# Design review of a minibinder against a bacterial lactoylglutathione lyase family enzyme

The target was a bacterial enzyme of the catechol 2,3-dioxygenase-like lactoylglutathione lyase family.

Target sequence, possibly a single domain: MAIQRMDNVGIVVEDMDAAIAFFVELGMELEGRAEVEGLFADQCTGLDGVRCDIAMVRTPDGHSRIELAKYRSPAAISAGPRNRPHNILGTHRVMFAVDDIEDTVARLRPHGAELVGEIARFEDSHLLCYIRGPEGVIVGLAEQLR

Starting binder sequence: GERREVEIDHEGRTFVATLTELGPAKYRVKIRDKNDPSIEEADFILKVHPLSPSADPFQEALGFVRMAVKPFAAMN

Co-folded model of the target and the binder:
Amino acid sequence: MAIQRMDNVGIVVEDMDAAIAFFVELGMELEGRAEVEGLFADQCTGLDGVRCDIAMVRTPDGHSRIELAKYRSPAAISAGPRNRPHNILGTHRVMFAVDDIEDTVARLRPHGAELVGEIARFEDSHLLCYIRGPEGVIVGLAEQLR
Amino acid sequence: GERREVEIDHEGRTFVATLTELGPAKYRVKIRDKNDPSIEEADFILKVHPLSPSADPFQEALGFVRMAVKPFAAMN
């Protein structure tokens, strides 16, 4: 067997408080928050002198996590403009099922969320959209139509 | 500082995590396999953030340690 599970998606951020607030407002729960350093951190990342703030947020069902990381050392490297298009190679995207897309987008707008495109309808089954999250990471939202 | 050991079972392996308090909410964490304690799997410093949700920094640190052992259990 090659893999057992996907434990988390990692997102490197510059403003940890803002990133946590974004995902908590989305509906995730802050599970824990700490600073990490030492040889083990260096070995795992392949970097020298790592000092990193870590925050774990999880979905309400407990099955999915995002690991937010802010690098105090070495300094984080910018991924480019926040408004990077959807089709840039290597861009990752995380998708969440939500109860109400319009409410969710409205609640996240004060946290910097902006629609990437439009809220679109997939037949009679779902509404879908994409928004900009922390560092311009693309966050997908899907609402199941009843 | 205060030193505490916790056994962590994960996927058929048992690890011993030693957390030594270096200051308020700050720990040196050493993780070793219980059945081969001469091999140190990890050695790192972890400081629990004041805004972390748990009122008990030691329990919060254990949460991170439990997540850290997952790769060791799977990757051998």

All structures and binding changes described here were predicted by computation, not observed in experiments.

Design 1. Once F64M and M67F were in the binder's helix, predicted affinity was essentially unchanged. F64 had packed on target G32, R33 and A34, and methionine traded R33 for I54. F67 kept the old contact with target M56 and added E31 and R65, while binder P53 lost E31. Moving the aromatic ring along the helix rearranged the packing without evident benefit, so the starting binder remained the baseline.

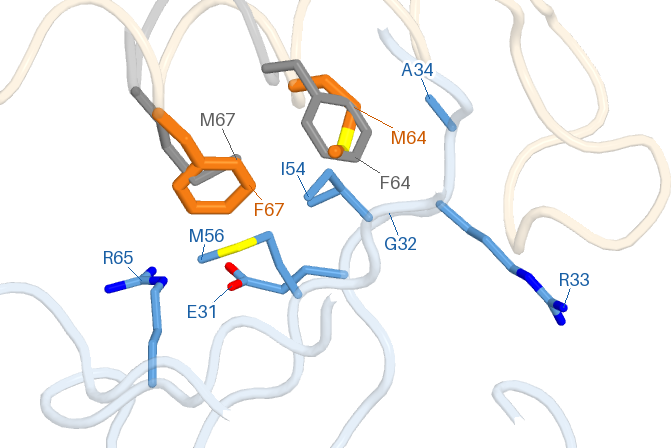
F64M and M67F beside target E31–A34, I54, M56 and R65, with old side chains in gray, new ones in orange and target residues in blue. Throughout, dashed lines are the polar contacts of just the one model drawn; the discussion ignores those that don't recur across predictions.

Design 2. Following F64A, the complex showed improved predicted binding, although alanine made no steady target contact. The binder's S52 lost its hydrogen bond to the target R33 backbone, and its P53 left L30 and E31. In exchange, binder K47 and H49 packed on target E35, with H49 also hydrogen bonding to it. Removing the ring may have let the loop settle differently. This design became the baseline.

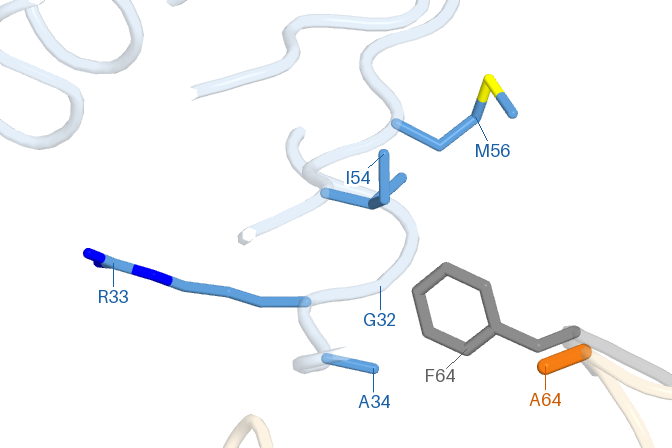
F64A with target G32–A34, I54 and M56.

Design 3. With K70R in the helix, the binder was predicted to bind about as strongly as the baseline. Lysine had sat near the like charge of target R5. Arginine formed a salt bridge with target D7 but lay close to both R5 and R65, so attraction and repulsion may have cancelled. The substitution was not kept.

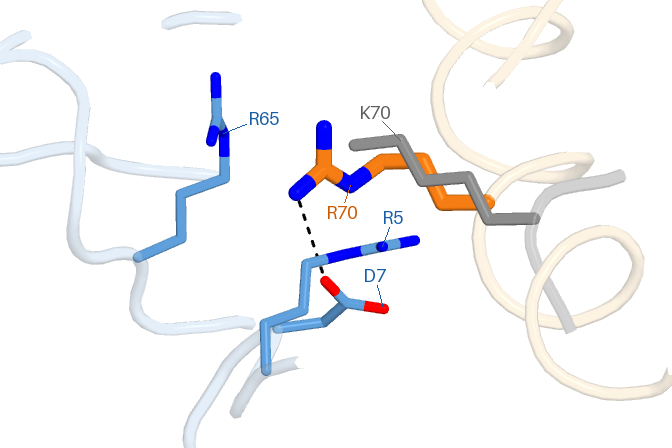
K70R with target R5, D7 and R65.

Design 4. L51F, in a binder loop, strongly disfavored binding in the model. Leucine had packed on target L30 and G32, whereas the variant could not be placed reliably on the target. A rigid ring may have been too bulky to lie against that strand, but there were no dependable contacts to confirm this. L51 stayed.

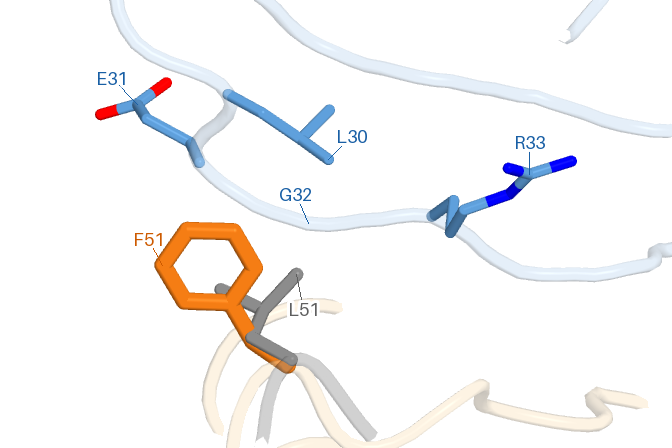
L51F with target L30–R33.

Design 5. Once E11Q was in place, computed affinity stayed about level. This binder loop position exchanged a salt bridge with target R5 for a hydrogen bond to Q4, suggesting that a neutral polar contact could stand in for the charge pair. The baseline was unchanged.

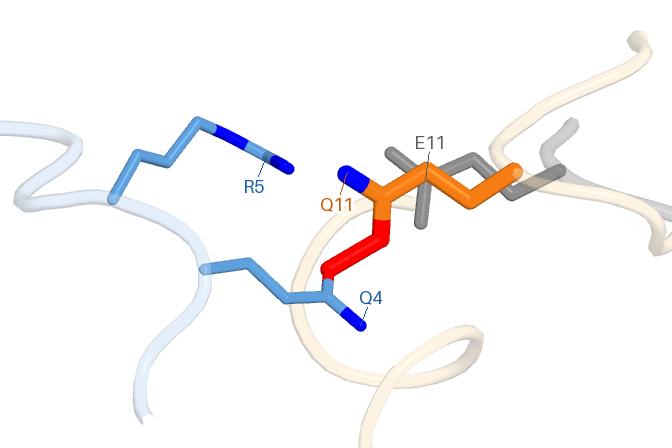
E11Q with target Q4 and R5.

Design 6. Following E11Q and M67Q together, predicted binding was impaired. Q11 hydrogen bonded to target Q4 and R5 in place of the salt bridge. In the helix, M67 had packed on target R65, but glutamine only grazed E31 and R65. Since E11Q alone had been neutral, the likelier cause was the loss of hydrophobic packing at position 67. Neither substitution was kept.

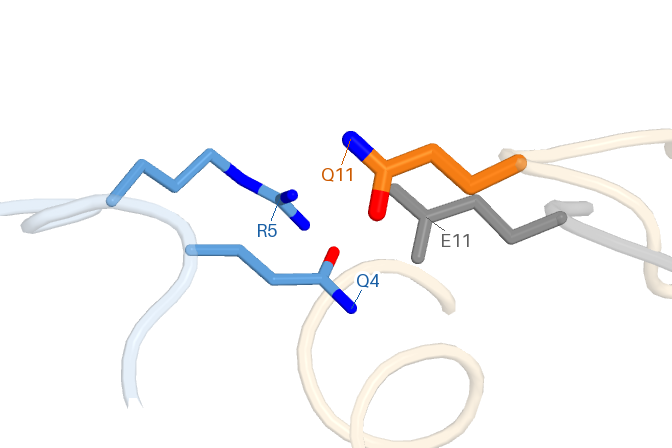
E11Q with target Q4 and R5.

Design 7. With I45H in its fourth strand, the binder was predicted to bind more weakly than the baseline. Both residues packed on target E37 and paired with it backbone to backbone, so the contacts did not explain the loss. Branched isoleucine may simply have supported the strand better, and it was retained.

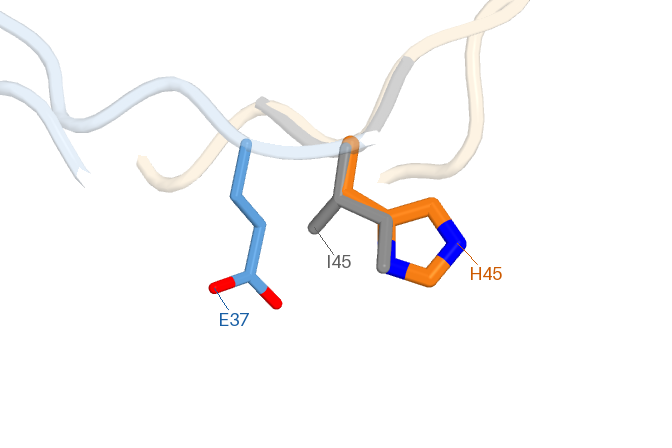
I45H with target E37.

Design 8. Together, E11M, A42G, L46W and L51A strongly disfavored predicted binding, and no reliable complex emerged. The original residues had supplied the salt bridge to target R5 and packing on F40, A34, and L30 and G32, respectively. Losing a charge, loosening a strand, adding bulk and trimming a hydrophobic side chain could each have contributed. None could be singled out, and all were dropped.

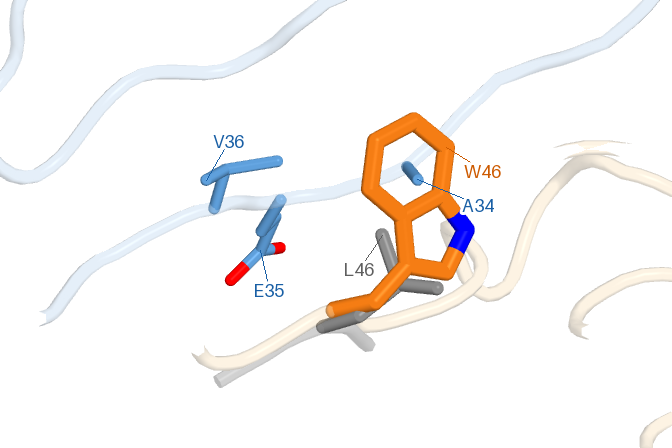
L46W with target A34–V36, shown with the variant laid onto the earlier design's pose.

Design 9. Once K70E was introduced, predicted affinity was about the same. Reversing the charge replaced an unfavorable neighbor, target R5, with another, target D7, while binder M67 gained packing on target M56. This mixed-charge patch appeared to prefer neither sign, and K70 stayed.

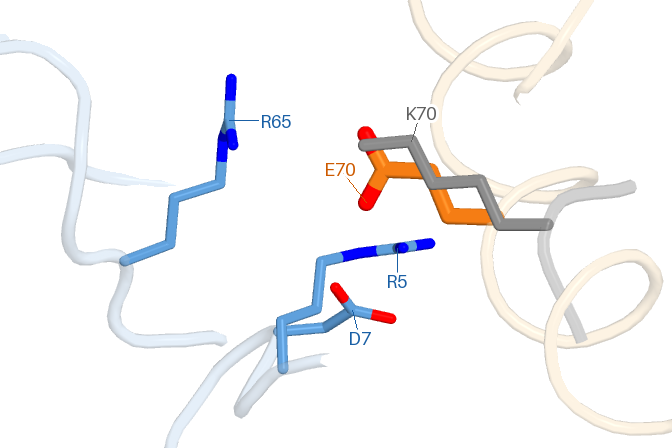
K70E with target R5, D7 and R65.

Design 10. Following A42S in the fourth strand and G63K in the helix, the modelled complex showed improved binding. Serine packed on target F40 as alanine had, and K63 hydrogen bonded to the target E31 backbone, where glycine had made no steady contact. Binder K70 gained a salt bridge with target D7, and binder P71 and M75 packed on F40 and Q43, respectively, although binder L46 left A34. This comparison could not divide the credit, and both substitutions entered the baseline.

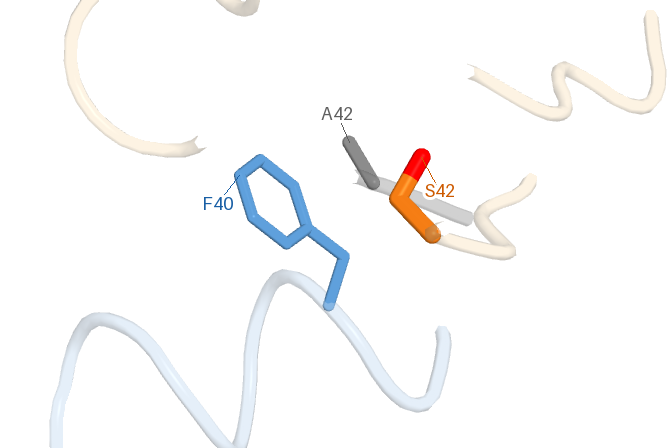
A42S with target F40.

Design 11. With E11D, A64M, M67F and F72Y, the binder was predicted to bind more strongly than the baseline. E11 had by then only brushed target Q4, and aspartate restored the salt bridge with R5. M64 reached target G32, R33, A34 and I54, which alanine had left without steady contact. F67 packed on target M56 and R65, where methionine had only skimmed M56. Y72 stayed on target F40, and binder L46 regained A34. The M64 and F67 pair had been neutral in design 1, so any benefit from it probably depended on the surrounding sequence. All four substitutions were carried forward.

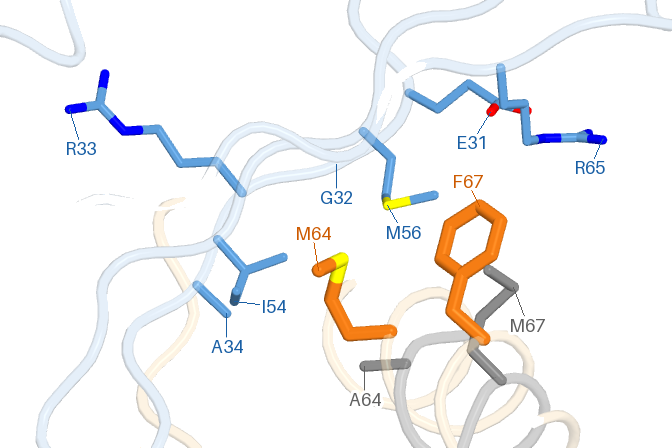
A64M and M67F with target E31–A34, I54, M56 and R65.

Design 12. S42A, in the binder's fourth strand, strongly disfavored predicted binding. Either residue packed on target F40, so the local contact did not account for the drop. Farther away, binder H49 left target E35 and hydrogen bonded to R33, and binder L51 left L30. Binder S52 and P53 returned to target R33 and L30, much as at the start. Serine may have helped hold the newer loop arrangement indirectly, and it stayed.

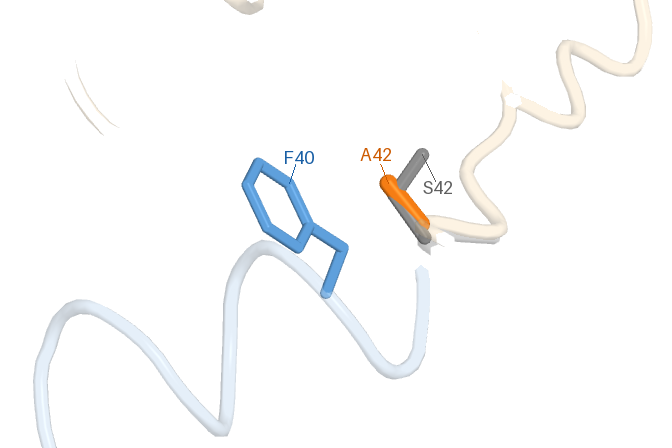
S42A with target F40.

Design 13. Once K70R was added to this baseline, computed affinity hardly moved. Arginine kept lysine's packing on target D7 and added a salt bridge there, but lay near R5 as well as R65. The charge effects again seemed to offset each other, and lysine was retained.

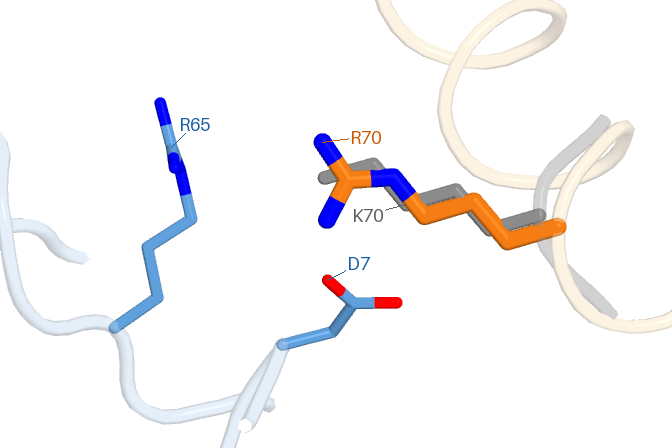
K70R with target D7 and R65.

Design 14. Following S42A, F44Y, M64W and K70S, predicted binding was severely impaired. A42 and Y44 still packed on target F40, with Y44 adding V36. W64 extended methionine's contacts to target A55 and M56, while S70 lost touch with D7. Binder D43 lost its backbone pairing with target L39, and the loop shifted as before, taking binder H49 off E35. S42A alone had caused a large predicted loss, so the other substitutions could not be judged. None was kept.

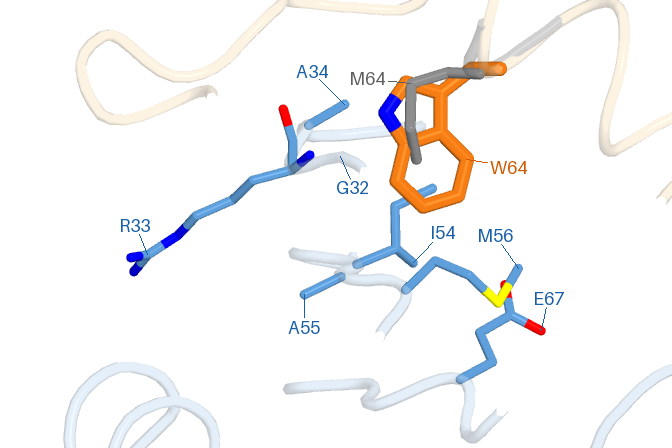
M64W with target G32–A34, I54–M56 and E67.

Design 15. With N35D and K70R, the binder was predicted to bind about as well as the baseline. Binder loop position 35 made no steady target contact as either residue. R70 again formed a salt bridge with target D7 while sitting near R65, with no net benefit. The baseline stood.

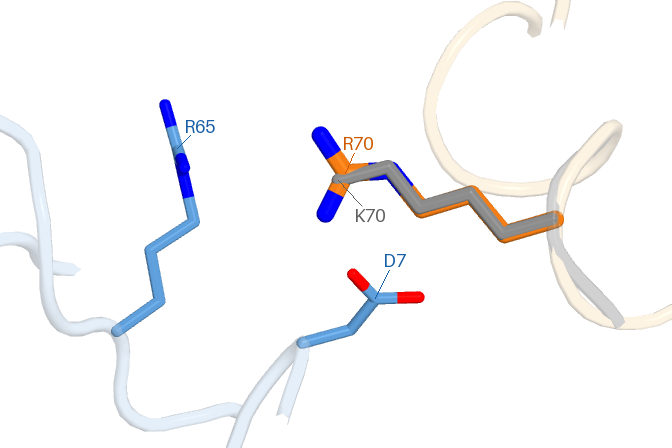
K70R with target D7 and R65.

Design 16. H10Q and L46P, in the first and fourth strands, strongly disfavored binding in the model. Position 10 only grazed target R5 before and after. L46 had packed on target A34, whereas proline made glancing contact with A34, E35 and V36. Binder K26 gained a salt bridge with target E37, and binder S42 reached L39 and Q43, but the helix lost packing on target I54, R65 and F40. Proline, which lacks a backbone NH and distorts strands, was the likelier cause, though it was not tested alone. Both were dropped.

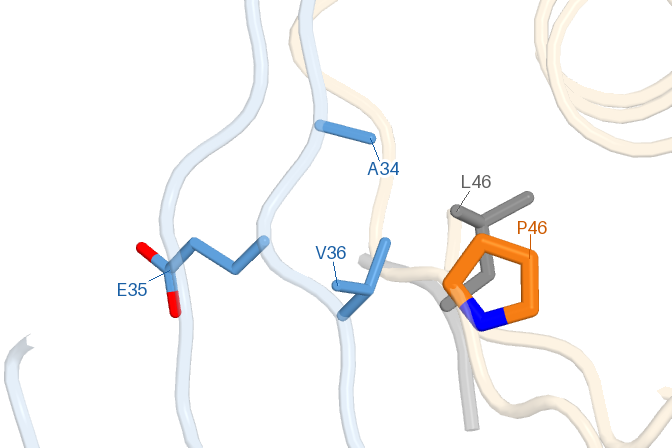
L46P with target A34–V36.

Design 17. Once S42A and K70R were combined, predicted affinity was far lower. A42 still packed on target F40, R70 formed its salt bridge with D7 near R5 and R65, and binder H10 gained a hydrogen bond to R5. However, binder H49 and L51 again left target E35 and L30. Since K70R alone had been neutral, the result pointed to S42A, and the baseline stayed.

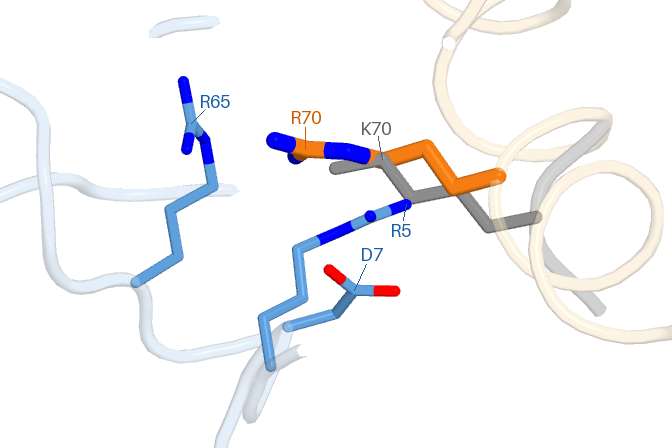
K70R with target R5, D7 and R65.

Design 18. Following D11A, F44L, I45L and F67M, the complex showed greatly impaired predicted binding. A11 gave up the salt bridge with target R5, and M67 kept M56 but lost R65. L44 and L45 preserved their predecessors' contacts with target F40 and E37. Binder H49 and L51 left target E35 and L30 as S52 and P53 moved in, showing that this shift could occur even with S42 present. No single substitution could be blamed, and none was kept.

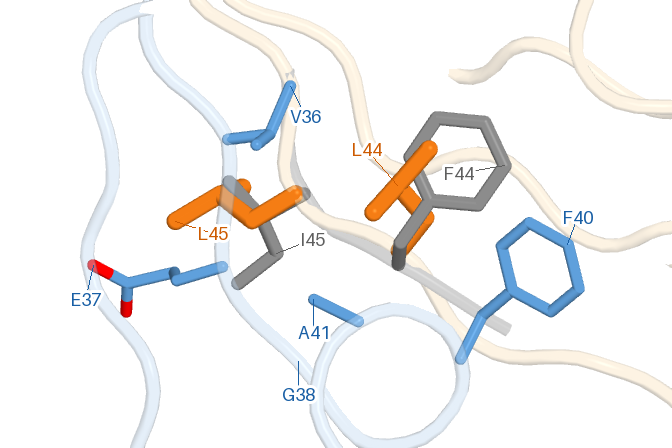
I45L and F44L with target V36–G38, F40 and A41.

Design 11 was the best overall, with a confidently modelled interface and far stronger predicted binding than the start. Its net substitutions were E11D, A42S, G63K, F64M, M67F and F72Y.

Final binder sequence: GERREVEIDHDGRTFVATLTELGPAKYRVKIRDKNDPSIEESDFILKVHPLSPSADPFQEALKMVRFAVKPYAAMN

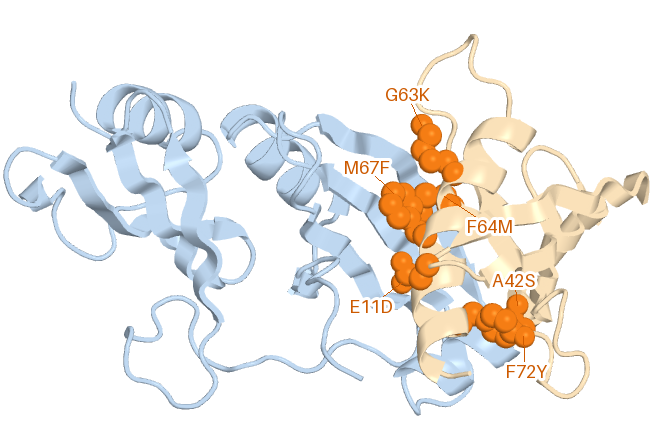
The whole final complex, with the target in pale blue, the binder in pale orange and side chains that differ from the start as orange spheres.

The predictions favored a binder that paired a strand and the following loop with the target's backbone: binder D43 with L39 and F40, I45 with E37, K47 with E35, and H49 with R33. Isoleucine was preferred to histidine at binder position 45. The best arrangement also put binder H49 against target E35 and a leucine at binder position 51 against L30–G32. Serine at position 42 had the clearest support, although its contacts did not reveal why. Binder F44, P71 and Y72 surrounded target F40 with rings.

On the binder's helix, the predictions favored hydrophobic packing at position 67, with phenylalanine on target M56 and R65 in the best design. That design also had K63 hydrogen bonding to the target E31 backbone and flexible M64 over G32–A34 and I54, though neither was tested alone and alanine had beaten phenylalanine at 64. Acidic or neutral polar residues suited binder position 11 near target Q4 and R5, while changing the charge at 70 gained nothing. The predictions argued against A42, H45 and F51 in the binder, and less directly against Q67 and P46.